Scientist: The target is a bacterial lipoyl-binding domain-containing protein, with this sequence: MAMESVPVVVPQMGVVEEFVLLEWLVNDGSTVSEGQPLASIETEKTELEVESPANGQLQVLRHPSPESIQIGEPLANIISGSQ

The starting minibinder is: SIIITIIEIIIEDLKRRKRREMRPLRRRHKALKRAIKRAKAAGADGSSELVRELEEQLEEVFQQMEEVWQFYMNPIVALKRILRRLRSQ

In silico complex, binder last:
Amino acid sequence: MAMESVPVVVPQMGVVEEFVLLEWLVNDGSTVSEGQPLASIETEKTELEVESPANGQLQVLRHPSPESIQIGEPLANIISGSQ
Amino acid sequence: SIIITIIEIIIEDLKRRKRREMRPLRRRHKALKRAIKRAKAAGADGSSELVRELEEQLEEVFQQMEEVWQFYMNPIVALKRILRRLRSQ
């Protein structure tokens, strides 16, 4: 019976190295499902949605801001309790 | 729907304008961060006149970026909420 934590990251997408977090589509602490859109981000070319990698509860780590974020940096955790 | 298409066009125009205004600010912000990093790697510390001046400019540029961000993102988020409601009908 362990708490599991899966980071929400933007995976490598071609030559894009950084992005900006535009908004969260669900509230911090919400129960989310694998594949559920969680946030919108902006790259130099387009806007994308970041989907949950797992079922669980959203724990937000970063807030929307004009500051750029590197690909691979966690935006949130998905916390699940096993049993 | 024609209304959904019009709102989508307005959102895309706002995004385009935001990117255009943000691009030179983001370039300067990155250049200042690199200059600060290079100065500190060469042995300057946070009390150095150069590092202090660069950090002041960095803060000023970031404040300008926040102003552009709020100006454009507020209407974009509001319009996206309207779209979600229209698409759910």

Colleague: All structures and outcomes here come from a prediction model, with no binding measured.

Scientist: Are asparagine in place of the binder's Arg26 and arginine in place of Lys80 expected to increase affinity?

Colleague: Yes, an increase is expected. Position 26, on the first helix, loses its hydrogen bond to the backbone of target Pro66. On the second helix, Lys80 formed salt bridges with target Glu23 and Glu47, while Arg80 keeps only the latter. These contacts don't explain the gain, but both mutations enter the running best.

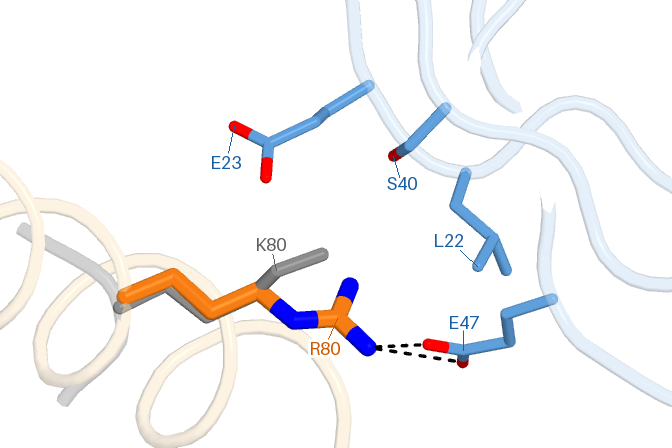
Arginine in place of binder Lys80 near target Glu23 and Glu47, with the old side chain gray, the new one orange and target residues blue. Only one of the repeated predictions is pictured each time, with dashes for its possible hydrogen bonds; only those that persist from model to model count as bonds in the text.

Scientist: Is the binder worse with valine in place of Glu66, methionine in place of Trp69, tyrosine in place of Arg80 and valine in place of Arg84?

Colleague: Yes, it is predicted to bind far worse, with no reliable placement. Binder Trp69 covered target Val20, Leu22 and the Pro64–Ser65–Pro66 loop, and Glu66 rested against that last proline. The arginines paired with target Glu47 and Glu23. Losing a broad ring and two positive charges together may be too much.

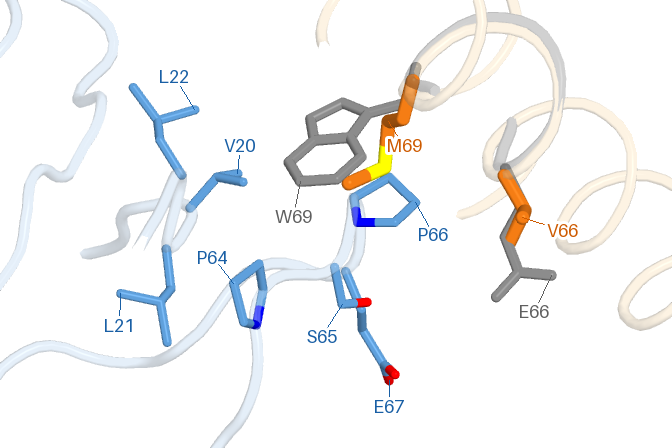
Methionine in place of binder Trp69 and valine in place of Glu66, overlaid on the earlier pose by target Leu22 and Pro66.

Scientist: In which direction do methionine in place of Lys15 and valine in place of the binder's Glu67 push binding?

Colleague: Upward, in the prediction, and both are kept. Lys15 paired with target Glu47, whereas methionine only grazes that residue, Leu22 and Glu42. Position 67 makes no lasting contact either way. However, binder Arg19 and Lys33 gain salt bridges to target Glu42 and Glu67, and shedding a negative charge may suit this acidic surface.

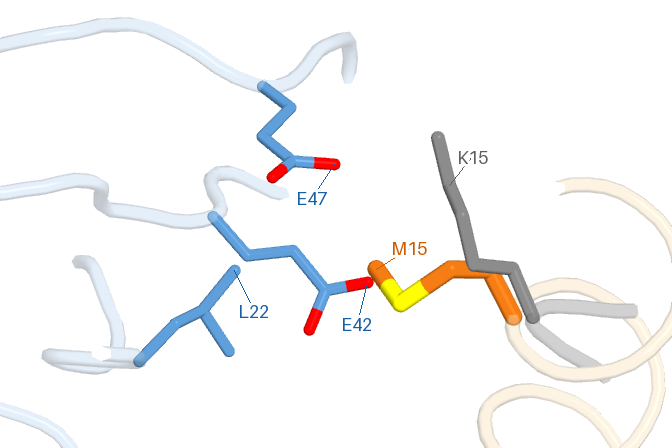
Methionine in place of binder Lys15 near target Leu22, Glu42 and Glu47.

Scientist: Should leucine in place of Trp69 and arginine in place of Val77 raise affinity?

Colleague: No; a large decrease is expected, and the binding pose becomes uncertain. Leucine is hydrophobic but probably too small to span the tryptophan's patch. Binder Val77 sat against target Glu23, where a long arginine might not fit, so either mutation could be responsible.

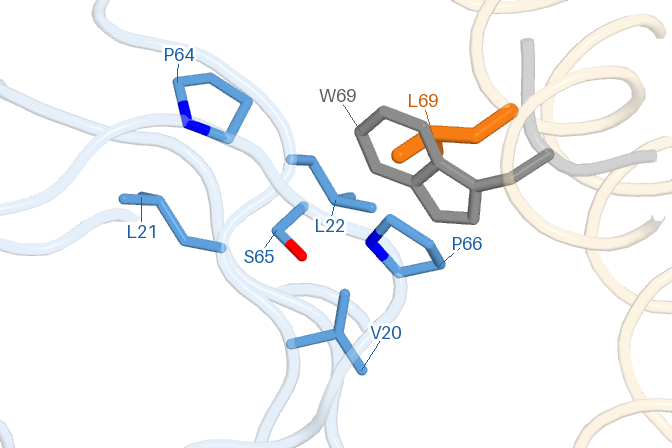
Leucine in place of binder Trp69 near target Val20, Leu22 and Pro66.

Scientist: Does the running best get worse with leucine in place of Lys18, glutamate in place of Gln64, histidine in place of Trp69 and proline in place of Ala78?

Colleague: Yes, modelled binding is far worse, without a trustworthy pose. Leucine cannot replace Lys18's salt bridge to target Glu42, and histidine is smaller and more polar than tryptophan. Binder positions 64 and 78 had no stable contacts, though proline could disrupt the second helix.

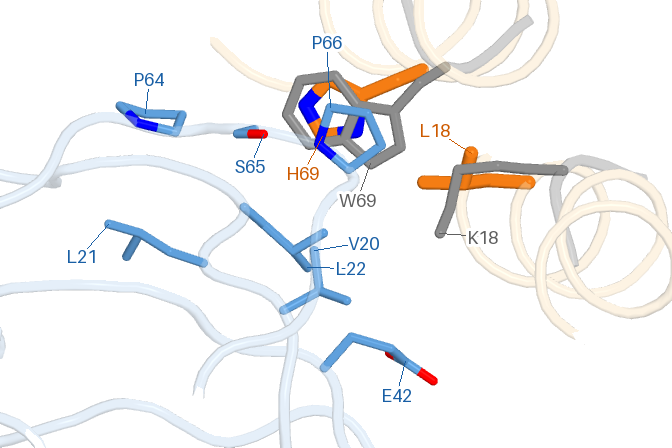
Histidine in place of binder Trp69 and leucine in place of Lys18, with target Leu22, Glu42 and Pro66.

Scientist: Which way does binding move with tyrosine in place of Lys18, glutamine in place of Asn26, lysine in place of Arg27 and arginine in place of Lys33?

Colleague: Upward, as predicted, and all four join the running best. Binder position 33 switches its salt bridge from target Glu67 to Glu18, which binder Lys30 releases. Tyr18 only brushes target Glu42, position 26 shifts its faint contact from target Pro66 to Val20, and position 27 stays unengaged. Binder Glu66 also loosens from target Pro66. The contacts offer no clear explanation for the gain.

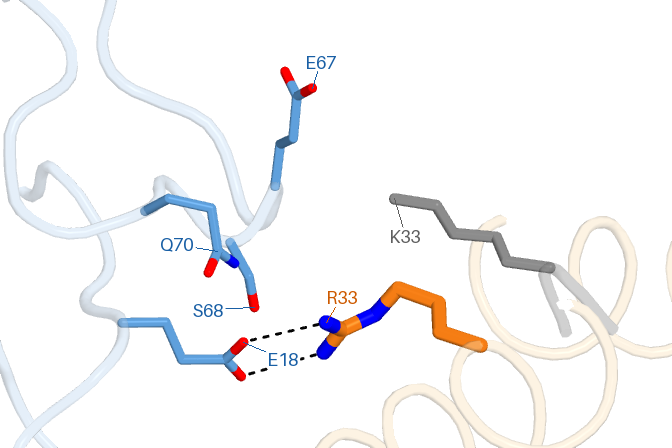
Arginine in place of binder Lys33 near target Glu18 and Glu67.

Scientist: Are glutamate in place of Arg34 and tyrosine in place of Phe62 expected to increase affinity?

Colleague: No; essentially no change is expected, so neither is kept. Position 34 has no persistent contact either way. Tyrosine lies against target Pro66 and Glu67 as phenylalanine did, suggesting room for the hydroxyl, and binder Glu66 settles back onto that proline.

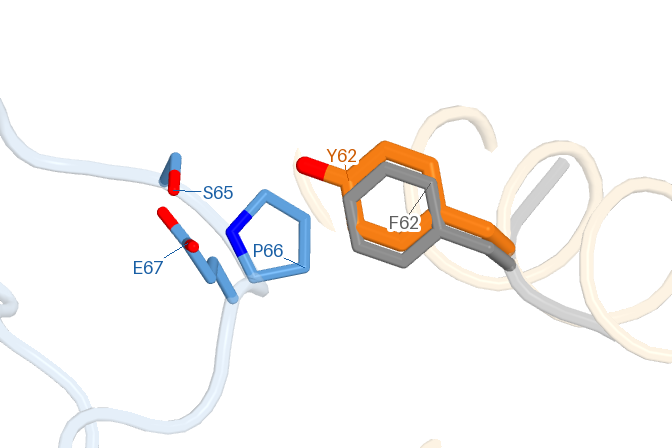
Tyrosine in place of binder Phe62 near target Pro66 and Glu67.

Scientist: Is binding worse with serine in place of Lys30, histidine in place of Arg33, aspartate in place of Phe62 and isoleucine in place of Val77?

Colleague: Yes, far worse in the prediction, with no dependable docking. Binder Arg33 paired with target Glu18, which Lys30 grazed, and both replacements are shorter and largely uncharged. Aspartate swaps a ring for a negative charge beside target Glu67, plausibly causing repulsion. Any effect of the bulkier isoleucine by target Glu23 is masked.

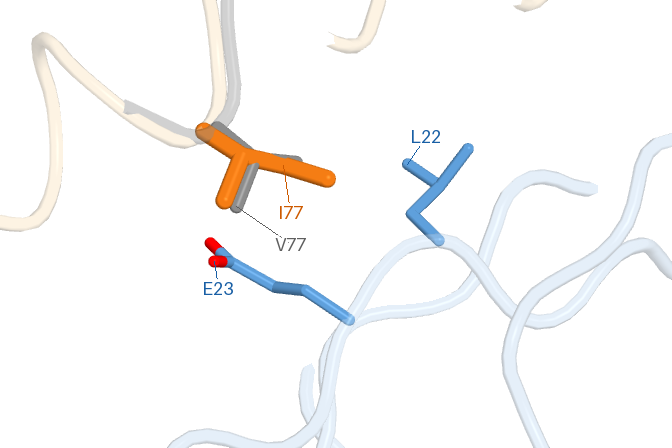
Isoleucine in place of binder Val77 near target Leu22 and Glu23.

Scientist: Where do isoleucine in place of Glu21, histidine in place of Trp69, arginine in place of Val77 and glutamate in place of Arg80 push binding?

Colleague: Sharply downward, the model predicts, leaving no convincing pose. Binder Glu21 had no regular partner. The other mutations shrink the ring over target Leu22, may crowd target Glu23, and turn the partner of target Glu47 into a like charge.

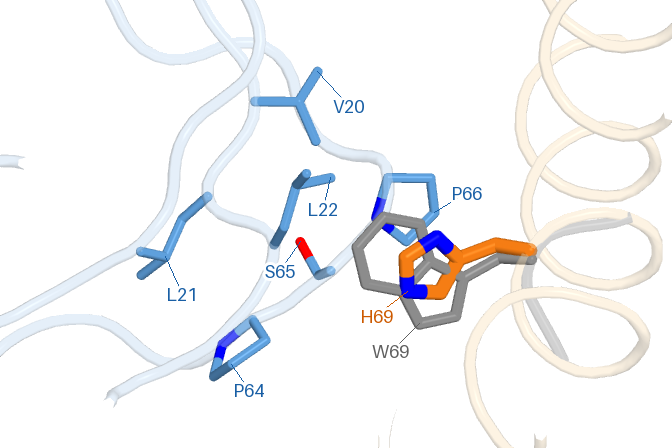
Histidine in place of binder Trp69, overlaid on the earlier pose by target Val20, Leu22 and Pro66.

Scientist: Is higher affinity expected from leucine in place of Met15, proline in place of Arg33, leucine in place of Phe62 and methionine in place of Arg84?

Colleague: No; a large drop is expected, and the binder's placement is unresolved. Met15 made only glancing contacts, but the arginines supplied salt bridges to target Glu18 and Glu23. Proline may also distort the first helix, and leucine lacks Phe62's flat face for target Pro66.

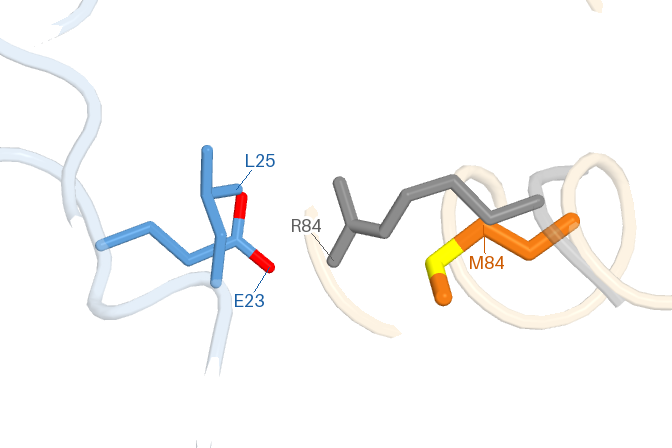
Methionine in place of binder Arg84, overlaid on the earlier pose by target Glu23 and Leu25.

Scientist: Is the design worse with lysine in place of Arg23, arginine in place of Lys30, tryptophan in place of Phe62 and leucine in place of Met73?

Colleague: Yes, it is predicted to bind far worse. Binder Arg23 had a salt bridge to target Glu42 and a hydrogen bond to the backbone of target Thr43; lysine holds neither. Meanwhile, Arg30 gains a bridge to target Glu18, and Trp62 and Leu73 preserve their predecessors' contacts. That suggests position 23 needs arginine's forked tip, beyond its charge, though the mutation isn't isolated.

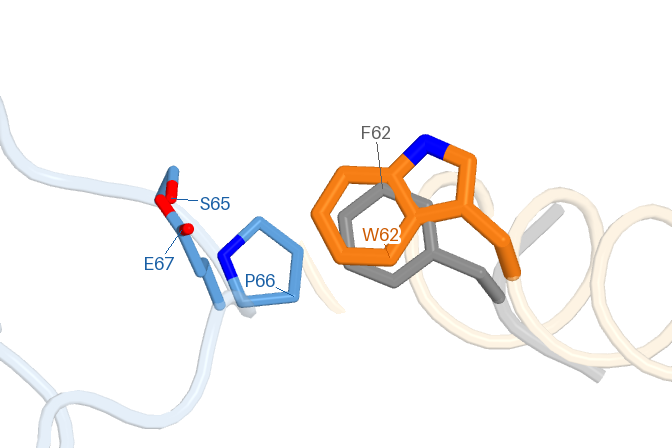
Tryptophan in place of binder Phe62 near target Pro66 and Glu67.

Scientist: In which direction do histidine in place of Trp69 and glutamate in place of Arg80 send binding?

Colleague: Steeply downward, as modelled, with no credible pose. This pair is damaging even without the mutations at binder positions 21 and 77. Poorer coverage of target Val20 and Leu22 and repulsion from target Glu47 are both plausible causes.

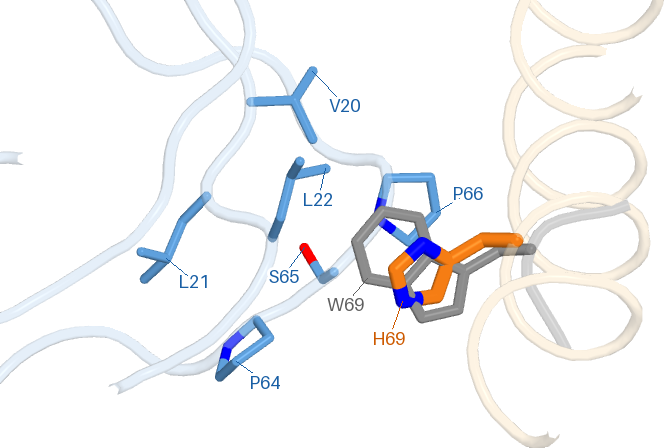
Histidine in place of binder Trp69, superimposed on the earlier pose by target Val20, Leu22 and Pro64.

Scientist: Should affinity rise with lysine in place of Tyr18, glutamine in place of Arg23, aspartate in place of Glu66 and isoleucine in place of Arg81?

Colleague: No; a large decrease is expected. Lys18 regains its bridge to target Glu42, but Gln23 loses hold of that glutamate and Thr43. Binder Arg81's bridge to target Glu23 disappears, as does Val77's packing there, while Asp66 still just skims target Pro66. New contacts, including binder Met15 against target Leu22, apparently cannot offset the lost arginines.

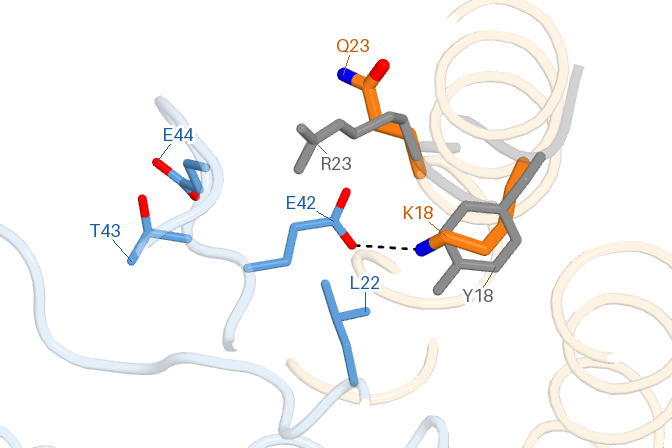
Lysine in place of binder Tyr18 and glutamine in place of Arg23, near target Glu42 and Thr43.

Scientist: Do methionine in place of Arg23 and glutamine in place of Arg84 make a worse binder?

Colleague: Yes, far worse by prediction. Methionine cannot reproduce the polar links to target Glu42 and Thr43. Gln84 gives up the bridge to target Glu23 and merely brushes target Leu25. Binder Arg80 picks up that glutamate as Arg81 lets go, but the rearrangement seems insufficient.

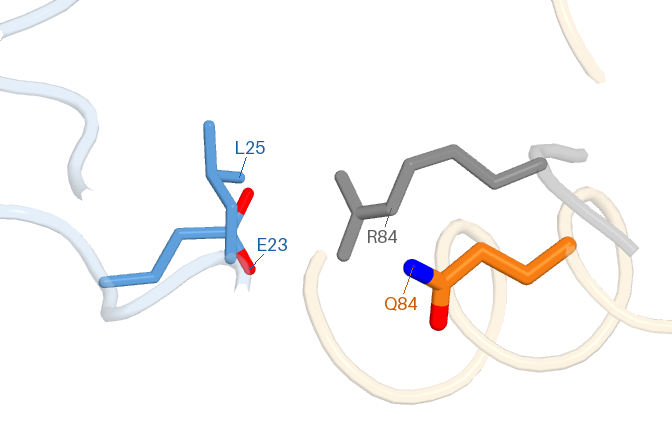
Glutamine in place of binder Arg84 near target Glu23 and Leu25.

Scientist: Which way do lysine in place of Arg19, alanine in place of Glu66, phenylalanine in place of Trp69 and tyrosine in place of Arg80 move binding?

Colleague: Far downward, in the prediction. Binder Arg19 bridged target Glu42 and Glu47, whereas lysine reaches only Glu47, a partner Tyr80 loses. Phe69 retains target Leu22 and the proline loop but misses Val20, suggesting that one ring is too small. Ala66 remains marginal.

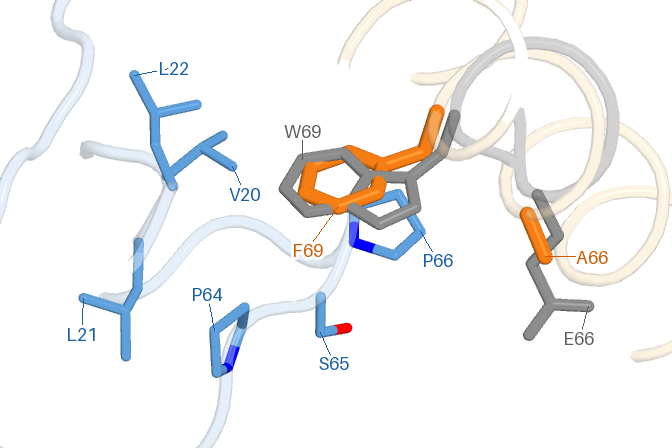
Phenylalanine in place of binder Trp69 and alanine in place of Glu66, near target Val20, Leu22 and Pro66.

Scientist: Are asparagine in place of Arg19 and asparagine in place of Met73 expected to strengthen binding?

Colleague: No; a large decrease is expected. Short, neutral Asn19 loses the bridges to target Glu42 and Glu47. Met73 nestled against target Leu22, which polar asparagine scarcely reaches. Binder Lys30 regains its bridge to target Glu18, apparently without compensating.

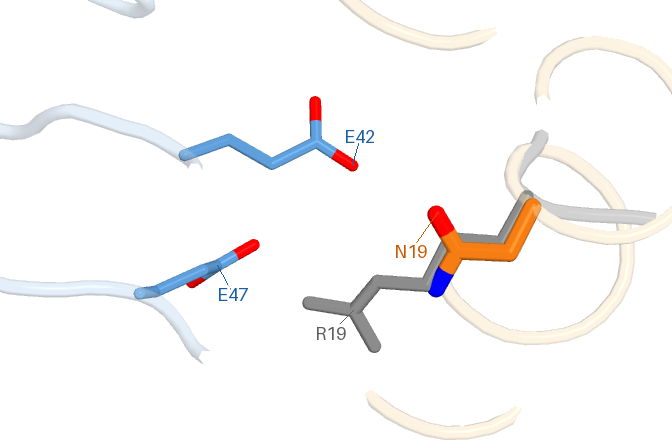
Asparagine in place of binder Arg19 near target Glu42 and Glu47.

Scientist: Is binding worse with lysine in place of Glu66 and alanine in place of Val77?

Colleague: Yes, predicted binding is worse. Lys66 only skims target Pro66, as the glutamate did. Alanine loses valine's contact with target Glu23, and binder Arg80 takes over from Arg81 in pairing with it. Valine's bulk may help seat this part of the helix.

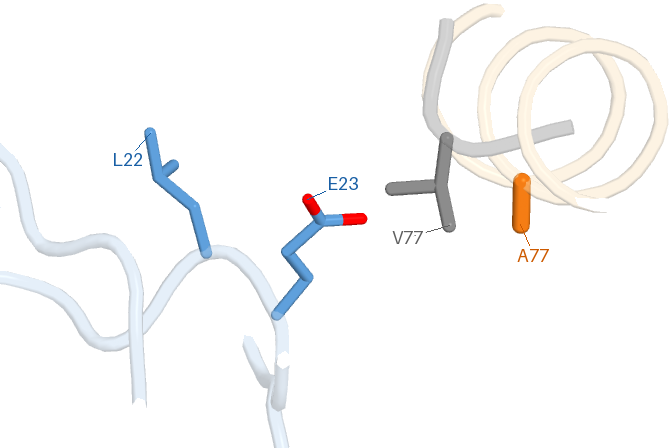
Alanine in place of binder Val77 near target Leu22 and Glu23.

Scientist: Which design is best overall?

Colleague: The one carrying Met15, Tyr18, Gln26, Lys27, Arg33, Val67 and Arg80. It has a confidently modelled interface and is predicted to bind far better than the start: SIIITIIEIIIEDLMRRYRREMRPLQKRHKALRRAIKRAKAAGADGSSELVRELEEQLEEVFQQMEVVWQFYMNPIVALRRILRRLRSQ

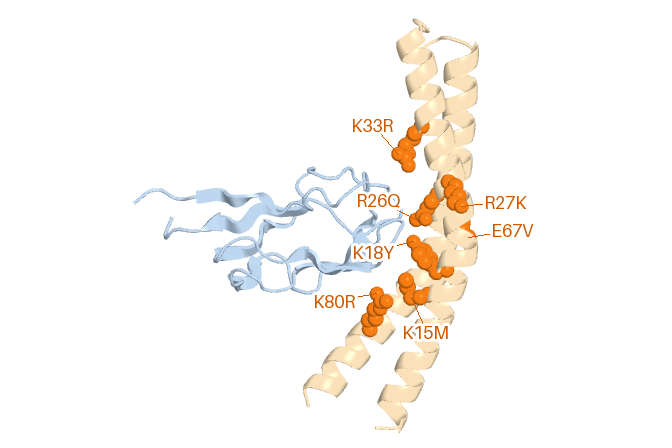
The final complex, with the target pale blue, the binder pale orange and side chains that differ from the start as orange spheres.

Scientist: What does this target want from a binder?

Colleague: The predictions favor a hydrophobic core flanked by arginines. Binder Trp69 spans target Val20, Leu22 and the proline loop. Met73 adds nonpolar contact with target Leu22, Met65 and a phenylalanine or tyrosine at 62 cover target Pro66, and Val77 sits against target Glu23.

Around these, binder Arg19 pairs with target Glu42 and Glu47, Arg23 with Glu42 and the Thr43 backbone, Arg33 with Glu18, Arg80 with Glu47, and Arg81 and Arg84 with Glu23. Not every salt bridge is needed, since improved designs gave up those of binder Lys15 and Lys18.

Because mutations always came in groups, individual roles remain inferences. Still, the predictions argue against shrinking binder Trp69, replacing Arg19 or Arg23 even with lysine, facing the target's glutamates with acidic side chains, or putting proline in the helices.